# Side-chain substitutions in a minibinder for a Paenibacillus TetR-like protein

The surface covered by the binder was a largely helical, nonpolar face of a TetR-like C-terminal domain-containing protein from Paenibacillus, interspersed with polar and charged side chains. All structures and binding effects described here were computed, and none was measured.

Target sequence, possibly a single domain of the protein: MLFEHIYEHSAIYTVFMKSDMLIVLREKMFIALKKISTEELVYTRKDIDEELLIIYSLNALLGLIFHWVESSFKHSPAYMQEQLVKIINYHPTVAKTAIKGSTKR

Starting minibinder, 92 residues: DPAARLARAIIGLIIYLRDREEENRAANEKFFARYEKTVRRLAASGDPSPEEVDRVIDRFVEITAAYFFYGILEIYLSQFGDDEIPELLRRR

Predicted structure:
């Protein structure tokens, strides 16, 4: 589970946050995740540009994660995952588009 | 059902990754403990080189990016409404 994995290493993220290294991590993580997303996901929506969807979704996710780090992990990992699921469902088009194999096989 | 087959494949991959992490727990803890010391030393430096910062963070990304990616997929699985998915994930 993503938030539990991050929290398990919270000491490392805290050191990153107290230095300028967190910004560098965010940039490099975005690049890596964009590459993996492009290679591993099958996009099925014709009316949405795949690259723009990936960019939007990754920045939203990383923004939430890095805010959590910057708050010194104020919320539990379980709460963070619960809130992310609720936020995705508040924007159902983005969430359903990100499950890209479900509508075109 | 293609959606159900995709969901089961993603569950299998997530379970596999969790099992690998658990089986390798001691080695992973040793790696991250040494890595934490390196990061603390670098952060305590008054003027670390950009090249050293890049190298250290590249290493972290190399090890952790897959967990970020598959964690994202796990979250999207929760959108299927399949009761089997939550139960399988909870066992881990």
């Amino acid at each position: 589970m993503l938030f539990e994995h991050i929290y398990e290493h919270s000491a490392i993220y805290t050191v990153f946050m107290k230095s300028d290294m967190l910004i560098v991590l965010r940039e490099k993580m975005f690049i890596a995740l964009k590459k993996i997303s492009t290679e591993e996901l099958v996009y099925t929506r014709k009316d949405i540009d795949e690259e723009l969807l990936i960019i939007y979704s990754l920045n939203a996710l990383l923004g939430l994660i890095f805010h959590w780090v910057e708050s010194s992990f104020k919320h539990s990992p379980a709460y963070m995952q619960e809130q992310l699921v609720k936020i995705i469902n508040y924007h159902p088009t983005v969430a359903k588009t990100a499950i890209k194999g479900s509508t075109k096989r | 059902d293609p959606a159900a087959r995709l969901a089961r494949a993603i569950i299998g991959l997530i379970i596999y990754l969790r099992d690998r992490e658990e089986e390798n727990r001691a080695a992973n803890e040793k790696f991250f403990a040494r890595y934490e010391k390196t990061v603390r030393r670098l952060a305590a430096s008054g003027d670390p080189s950009p090249e050293e910062v890049d190298r250290v963070i590249d290493r972290f990304v190399e090890i952790t990016a897959a967990y970020f990616f598959y964690g994202i997929l796990e979250i999207y699985l929760s959108q299927f409404g399949d009761d089997e998915i939550p139960e399988l994930l909870r066992r881990r």

Binder helix 1 lay against target His9, Ile12, Val15 and Phe16, while helix 2 followed the target from Met21 to Leu41 and also reached Leu62, Ile65 and Leu84. Each variant carried one substitution and was compared with the current lead, initially the starting design.

## Helix 2 beside target Met21 and His5

Val53→Tyr, early in binder helix 2, was predicted to diminish binding. Tyrosine touched target Met21 as valine had, so the larger ring found no new partner, and binder Glu74 lost contact with target Met1.

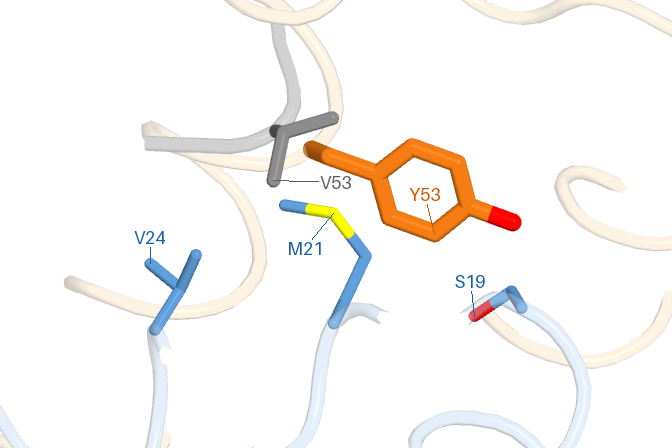
Val53→Tyr near target Ser19, Met21 and Val24, with the old side chain in gray, the new one in orange and target residues in blue. Dashes in these pictures mark polar contacts in a single prediction; the text follows the consensus of the predictions, so the two can differ.

Val53→Ala also ranked lower. Alanine no longer held the contact with target Met21. Together, the two variants suggested that this site suited a compact nonpolar group just large enough to reach the methionine, and Val53 was retained.

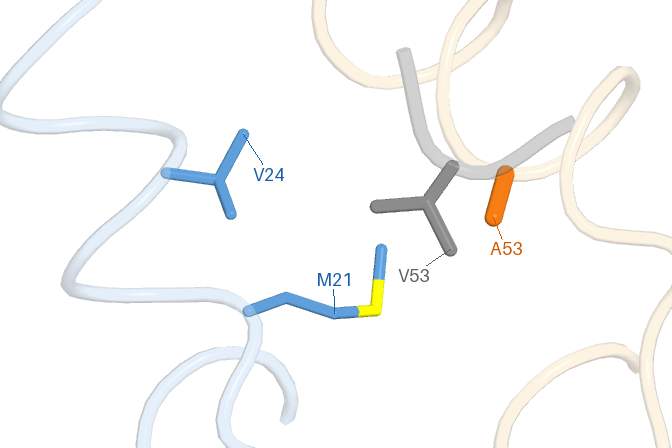
Val53→Ala beside target Met21 and Val24.

Tyr67→Gln, farther along helix 2, was predicted to be neutral and was not adopted. Glutamine preserved the contact with target His5, and binder Ile75 gained one with target Leu2. An aromatic ring appeared dispensable here.

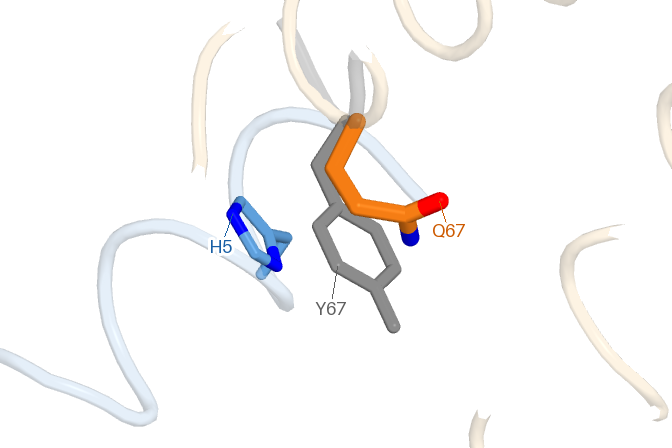
Tyr67→Gln next to target His5.

## Helix 1 opposite target Glu40

Ala9→Arg in helix 1 was predicted to boost binding, and this variant became the current lead. Alanine had made no lasting target contact, whereas arginine formed a hydrogen bond to the backbone of target Glu40. Binder Leu73 also met target Leu41. Arginine carries hydrogen-bond donors at the end of a long chain, which probably let it span a gap that alanine could not.

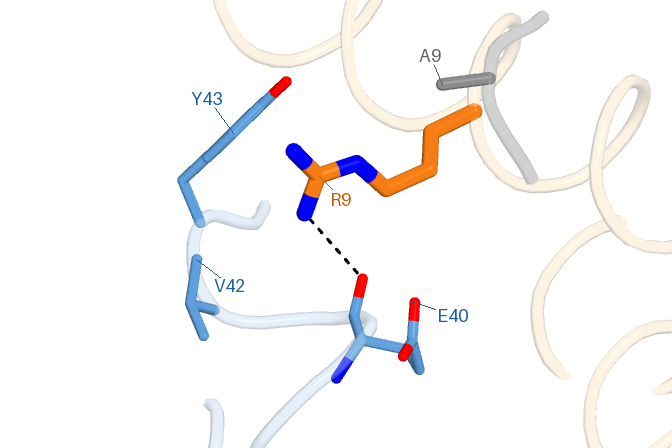
Ala9→Arg near target Glu40, Val42 and Tyr43, with the earlier binder superimposed on the new pose.

The Arg9→Leu variant was expected to be a weaker binder, so arginine stayed. Leucine's side chain could not form the hydrogen bond and found no other steady partner. The binder also shifted: among other changes, its Ile72 left target Leu33 and Leu58, and its Tyr76 reached target Leu61 and Ile88. Position 9 therefore seemed to need polar reach more than nonpolar bulk.

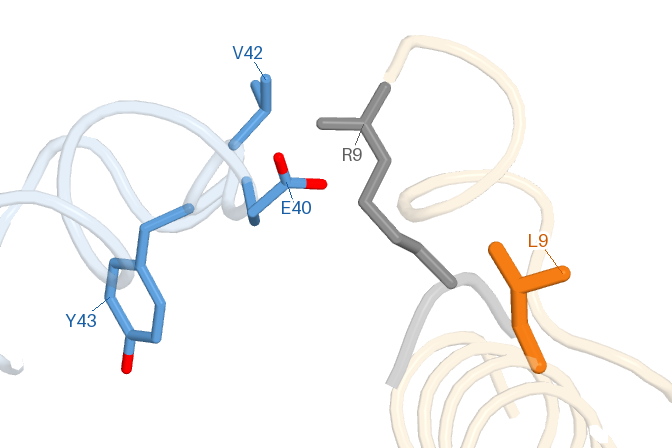
Arg9→Leu with target Glu40, Val42 and Tyr43.

## The nonpolar face and its margins

Phe68→Ala in helix 2 was predicted to be strongly deleterious and was discarded. The ring had nestled among target Leu2, Ile6, Tyr13, Met29, Leu33, Leu62 and Ile65, of which alanine reached only Leu33. Binder Phe32 also lost target Ile12. Removing the ring most likely left a hydrophobic pocket unfilled.

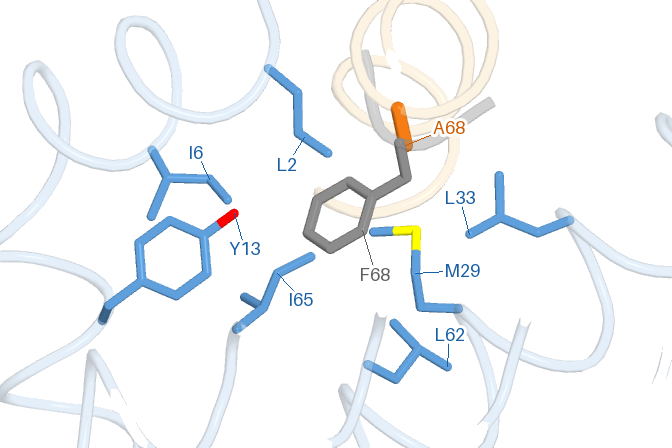
Phe68→Ala amid target Leu2, Ile6, Tyr13, Met29, Leu33, Leu62 and Ile65.

Ser78→Leu, late in helix 2, ranked below the current lead. Both side chains touched target Ile88, and binder Arg18 gained a contact with target Met1. Leucine would ordinarily suit an isoleucine neighbor, and the contacts did not explain the decline.

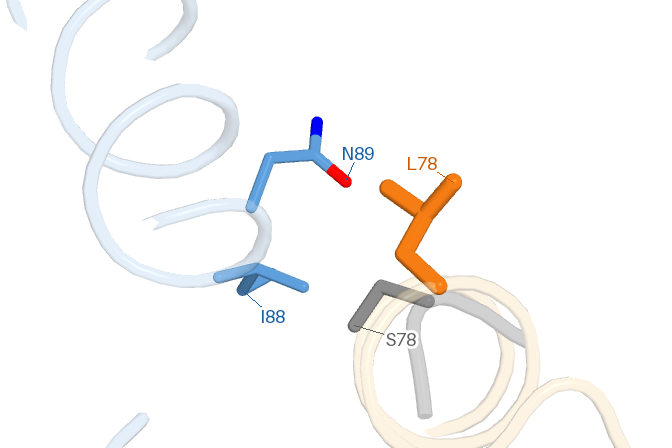
Ser78→Leu beside target Ile88 and Asn89.

Ile11→Leu in helix 1 was predicted to diminish binding and was set aside. Neither isomer engaged the target steadily. Elsewhere, binder Ile14 replaced Tyr70 against target Met1, and binder Tyr76 lost target Leu41. The altered branching may have acted indirectly, through the binder's own packing.

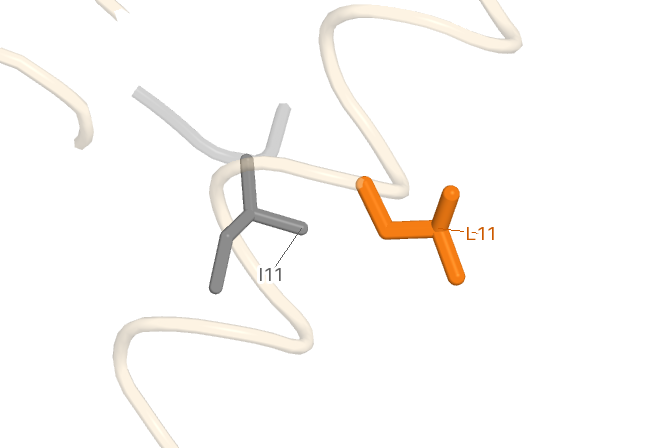
Ile11→Leu, with the earlier binder superimposed on the new pose and no target residue near enough to draw.

Ile75→His in helix 2 ranked about level with the current lead, which was kept. Isoleucine had rested against target Leu61, Leu84 and Ile88. Histidine retained only Ile88 from that group but added a hydrogen bond to target Ser57, while binder Arg18 met target Met1. The polar bond plausibly offset the lost nonpolar contact.

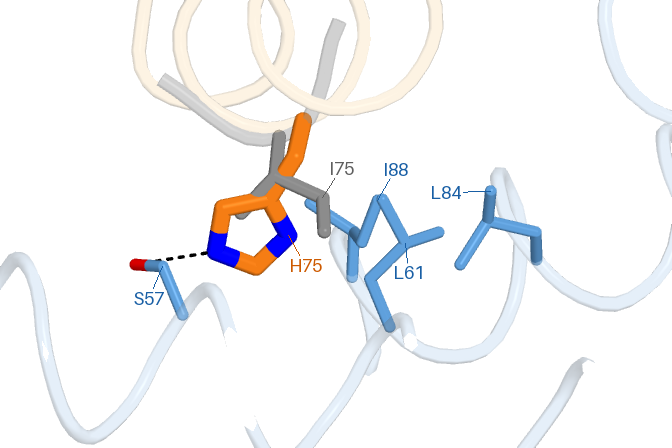
Ile75→His among target Ser57, Leu61, Leu84 and Ile88.

With Val61→Ala in helix 2, the design was expected to be a much weaker binder. Valine had touched target Lys28 and Met29, but alanine reached only Lys28, and binder Leu73 parted from target Leu41. Because target Met29 also bordered binder Phe68, the valine, which was retained, may have sealed one side of the same hydrophobic cluster.

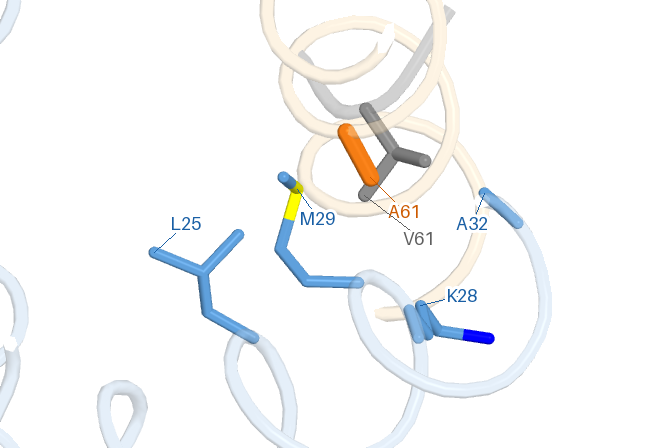
Val61→Ala facing target Leu25, Lys28, Met29 and Ala32.

Phe32→Arg in helix 1 was predicted to be deleterious and was not kept. Phenylalanine had covered target His5, His9 and Ile12, whereas arginine merely grazed His9. The binder moved, gaining among other contacts a hydrogen bond from its Gln79 to target Asn89, but drawing its Ile72 away from target Leu33 and Leu58. A flexible, charged chain was apparently a poor replacement for the ring.

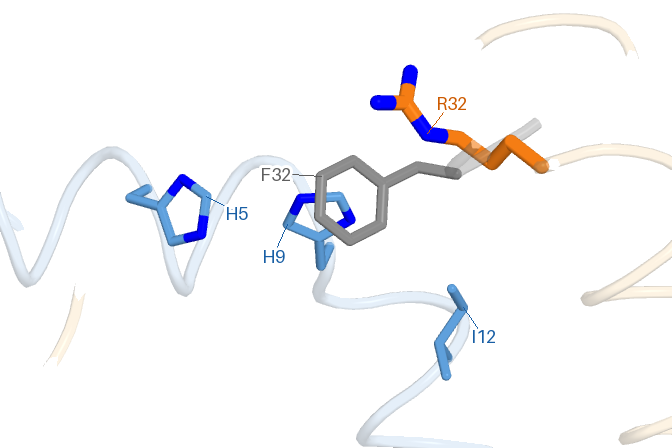
Phe32→Arg near target His5, His9 and Ile12.

Phe69→Trp in helix 2 left predicted binding essentially unchanged and was not carried forward. Tryptophan kept the contacts with target Ile36, Ser37 and Glu40 and extended to Leu41, which binder Leu73 gave up. The site accepted a larger ring, perhaps without benefit because one contact simply replaced another.

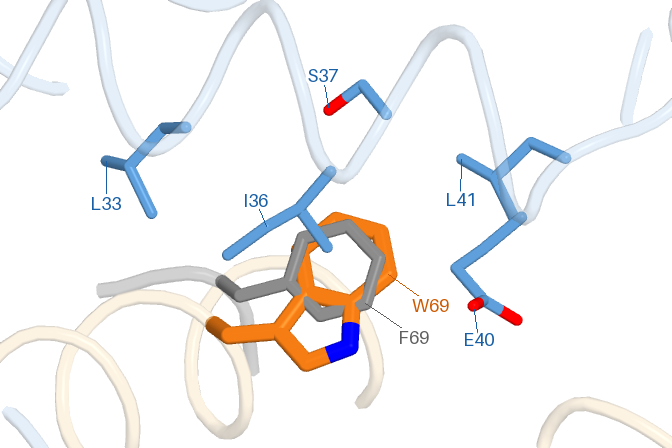
Phe69→Trp alongside target Leu33, Ile36, Ser37, Glu40 and Leu41.

Glu36→Val in helix 1 ranked lower, and glutamate remained. Both residues touched target Ile12, but the binder shifted much as it had with Phe32→Arg, its Ile72 again leaving target Leu33 and Leu58. Valine branches close to the backbone and is less favorable in helices than glutamate, which may have disturbed how helix 1 sat.

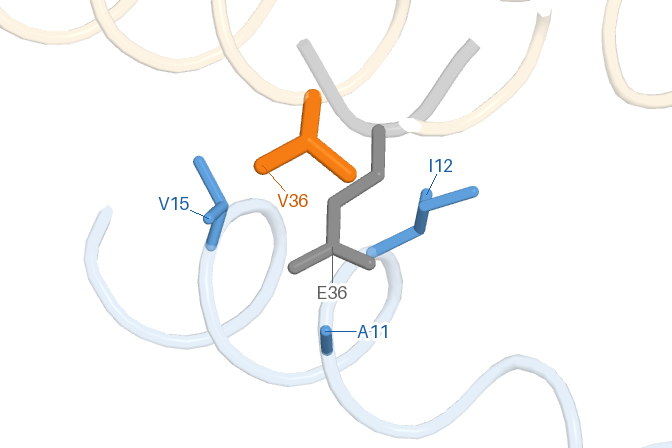
Glu36→Val opposite target Ala11, Ile12 and Val15.

Ile57→Phe in helix 2 was predicted to diminish binding sharply and was rejected. The ring had the same target neighbors as isoleucine: Phe16, Met21, Val24, Leu25 and Lys28. However, binder Asp54 and Asp58 no longer lay against target Lys28, their salt-bridge partner in the starting design. The added bulk probably crowded a filled site and disturbed the charged groups beside it.

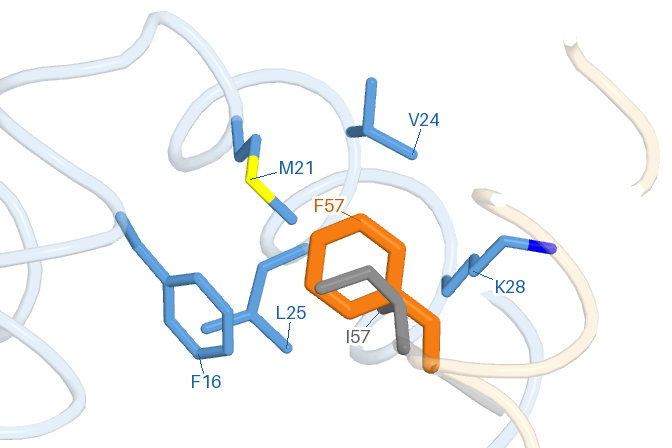
Ile57→Phe surrounded by target Phe16, Met21, Val24, Leu25 and Lys28.

Phe32→Met in helix 1 was expected to give a weaker binder. Methionine kept target His9 but lost His5 and Ile12, while binder Ile72 and Tyr76 separated from target Leu33 and Leu41, respectively. Since both a charged and a nonpolar flexible chain had fallen short, the broad, flat shape of Phe32 seemed to matter, and it was retained.

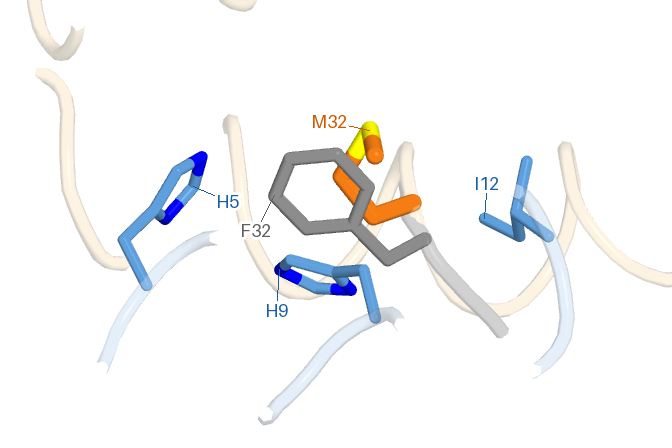
Phe32→Met with target His5, His9 and Ile12.

## The binder's N-terminus and the target loop around Tyr43

Leu6→Met, near the start of helix 1, was predicted to be neutral, leaving the current lead in place. Leucine had touched target Tyr43, and methionine reached Val42 as well. Any gain may have been balanced by the cost of ordering a more flexible side chain.

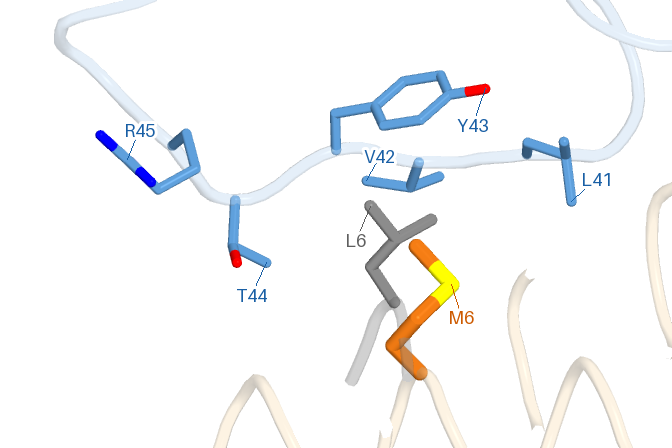
Leu6→Met along target Leu41, Val42, Tyr43, Thr44 and Arg45.

Ala3→Glu in helix 1 was predicted to be beneficial and joined Arg9 in the current lead. Alanine had lacked a steady partner, and glutamate only brushed target Thr44. Binder Arg18 gained target Met1, while binder Ile72 lost target Leu33. These contacts offered little explanation. Attraction to nearby target Arg45, or stabilization of the helix's N-terminal end by a negative charge, may have contributed, although no salt bridge was seen for Glu3.

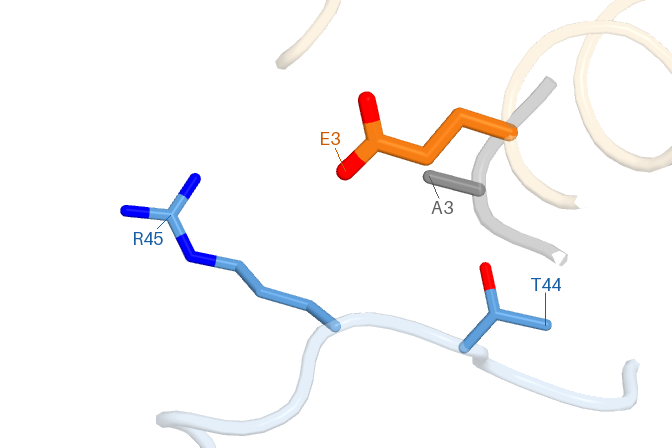
Ala3→Glu near target Thr44 and Arg45, with the earlier binder superimposed on the new pose.

Pro2→Glu, at the adjacent binder position, ranked below this new lead. Proline had leaned on target Thr44, whereas glutamate made no persistent contact. Binder Phe68 and Ile72 regained target Ile6 and Leu33, but binder Arg18 and Val39 lost target Met1 and Met21. Negative charge was thus not uniformly helpful in this region, and proline's rigid ring may have seated the helix against the loop.

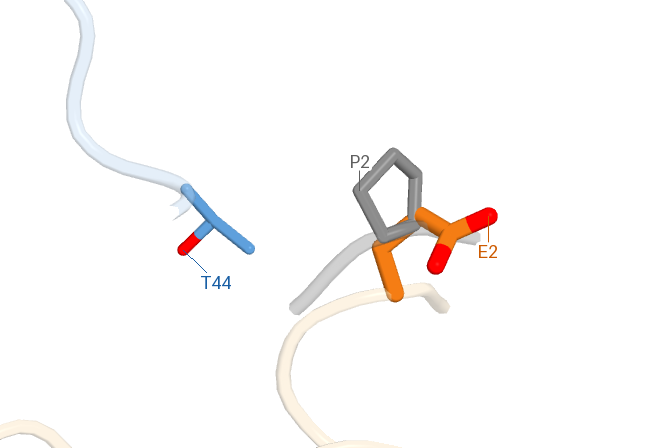
Pro2→Glu beside target Thr44.

## The interface as a whole

The best design overall combined Ala9→Arg with Ala3→Glu. It ranked far higher than the starting design, and its interface was predicted with confidence.

Final sequence: DPEARLARRIIGLIIYLRDREEENRAANEKFFARYEKTVRRLAASGDPSPEEVDRVIDRFVEITAAYFFYGILEIYLSQFGDDEIPELLRRR

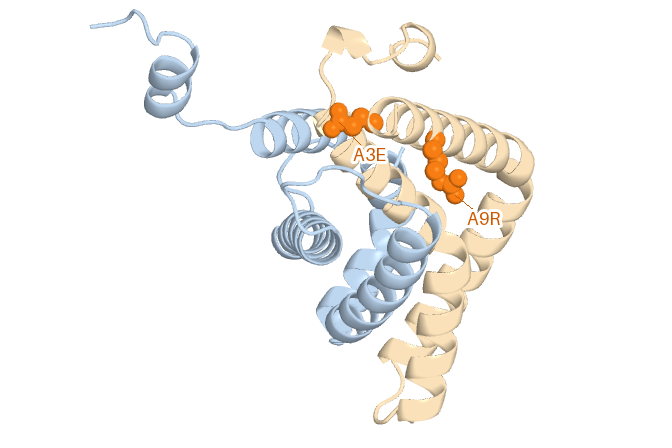
The final complex, with the target in pale blue, the binder in pale orange and the substituted Glu3 and Arg9 side chains as orange spheres.

The predictions favored a closely fitted nonpolar center on binder helix 2: a large ring at position 68 for the pocket around target Met29 and Leu62, valine at 61 beside it, and a branched aliphatic residue at 57 against target Phe16 and Leu25. Compact Val53 and aromatic Phe32 on the binder supported this center, and its Asp54 and Asp58 paired with target Lys28, although neither aspartate was varied.

Both predicted gains came at the edge of the interface, where binder alanines had made no steady contact. The favored residues there were arginine at 9, which in the final model formed both a backbone hydrogen bond and a salt bridge with target Glu40, and glutamate at 3, next to a retained Pro2. Binder positions 6, 67, 69 and 75 each tolerated the one alternative tried.

The predictions weighed most heavily against shrinking binder Phe68 or Val61 to alanine and against enlarging Ile57 to phenylalanine. They also disfavored flexible chains at position 32 and the nonpolar replacements tried at Arg9, Glu36 and Ser78, and even the conservative Ile11→Leu, away from direct contact, carried a predicted cost.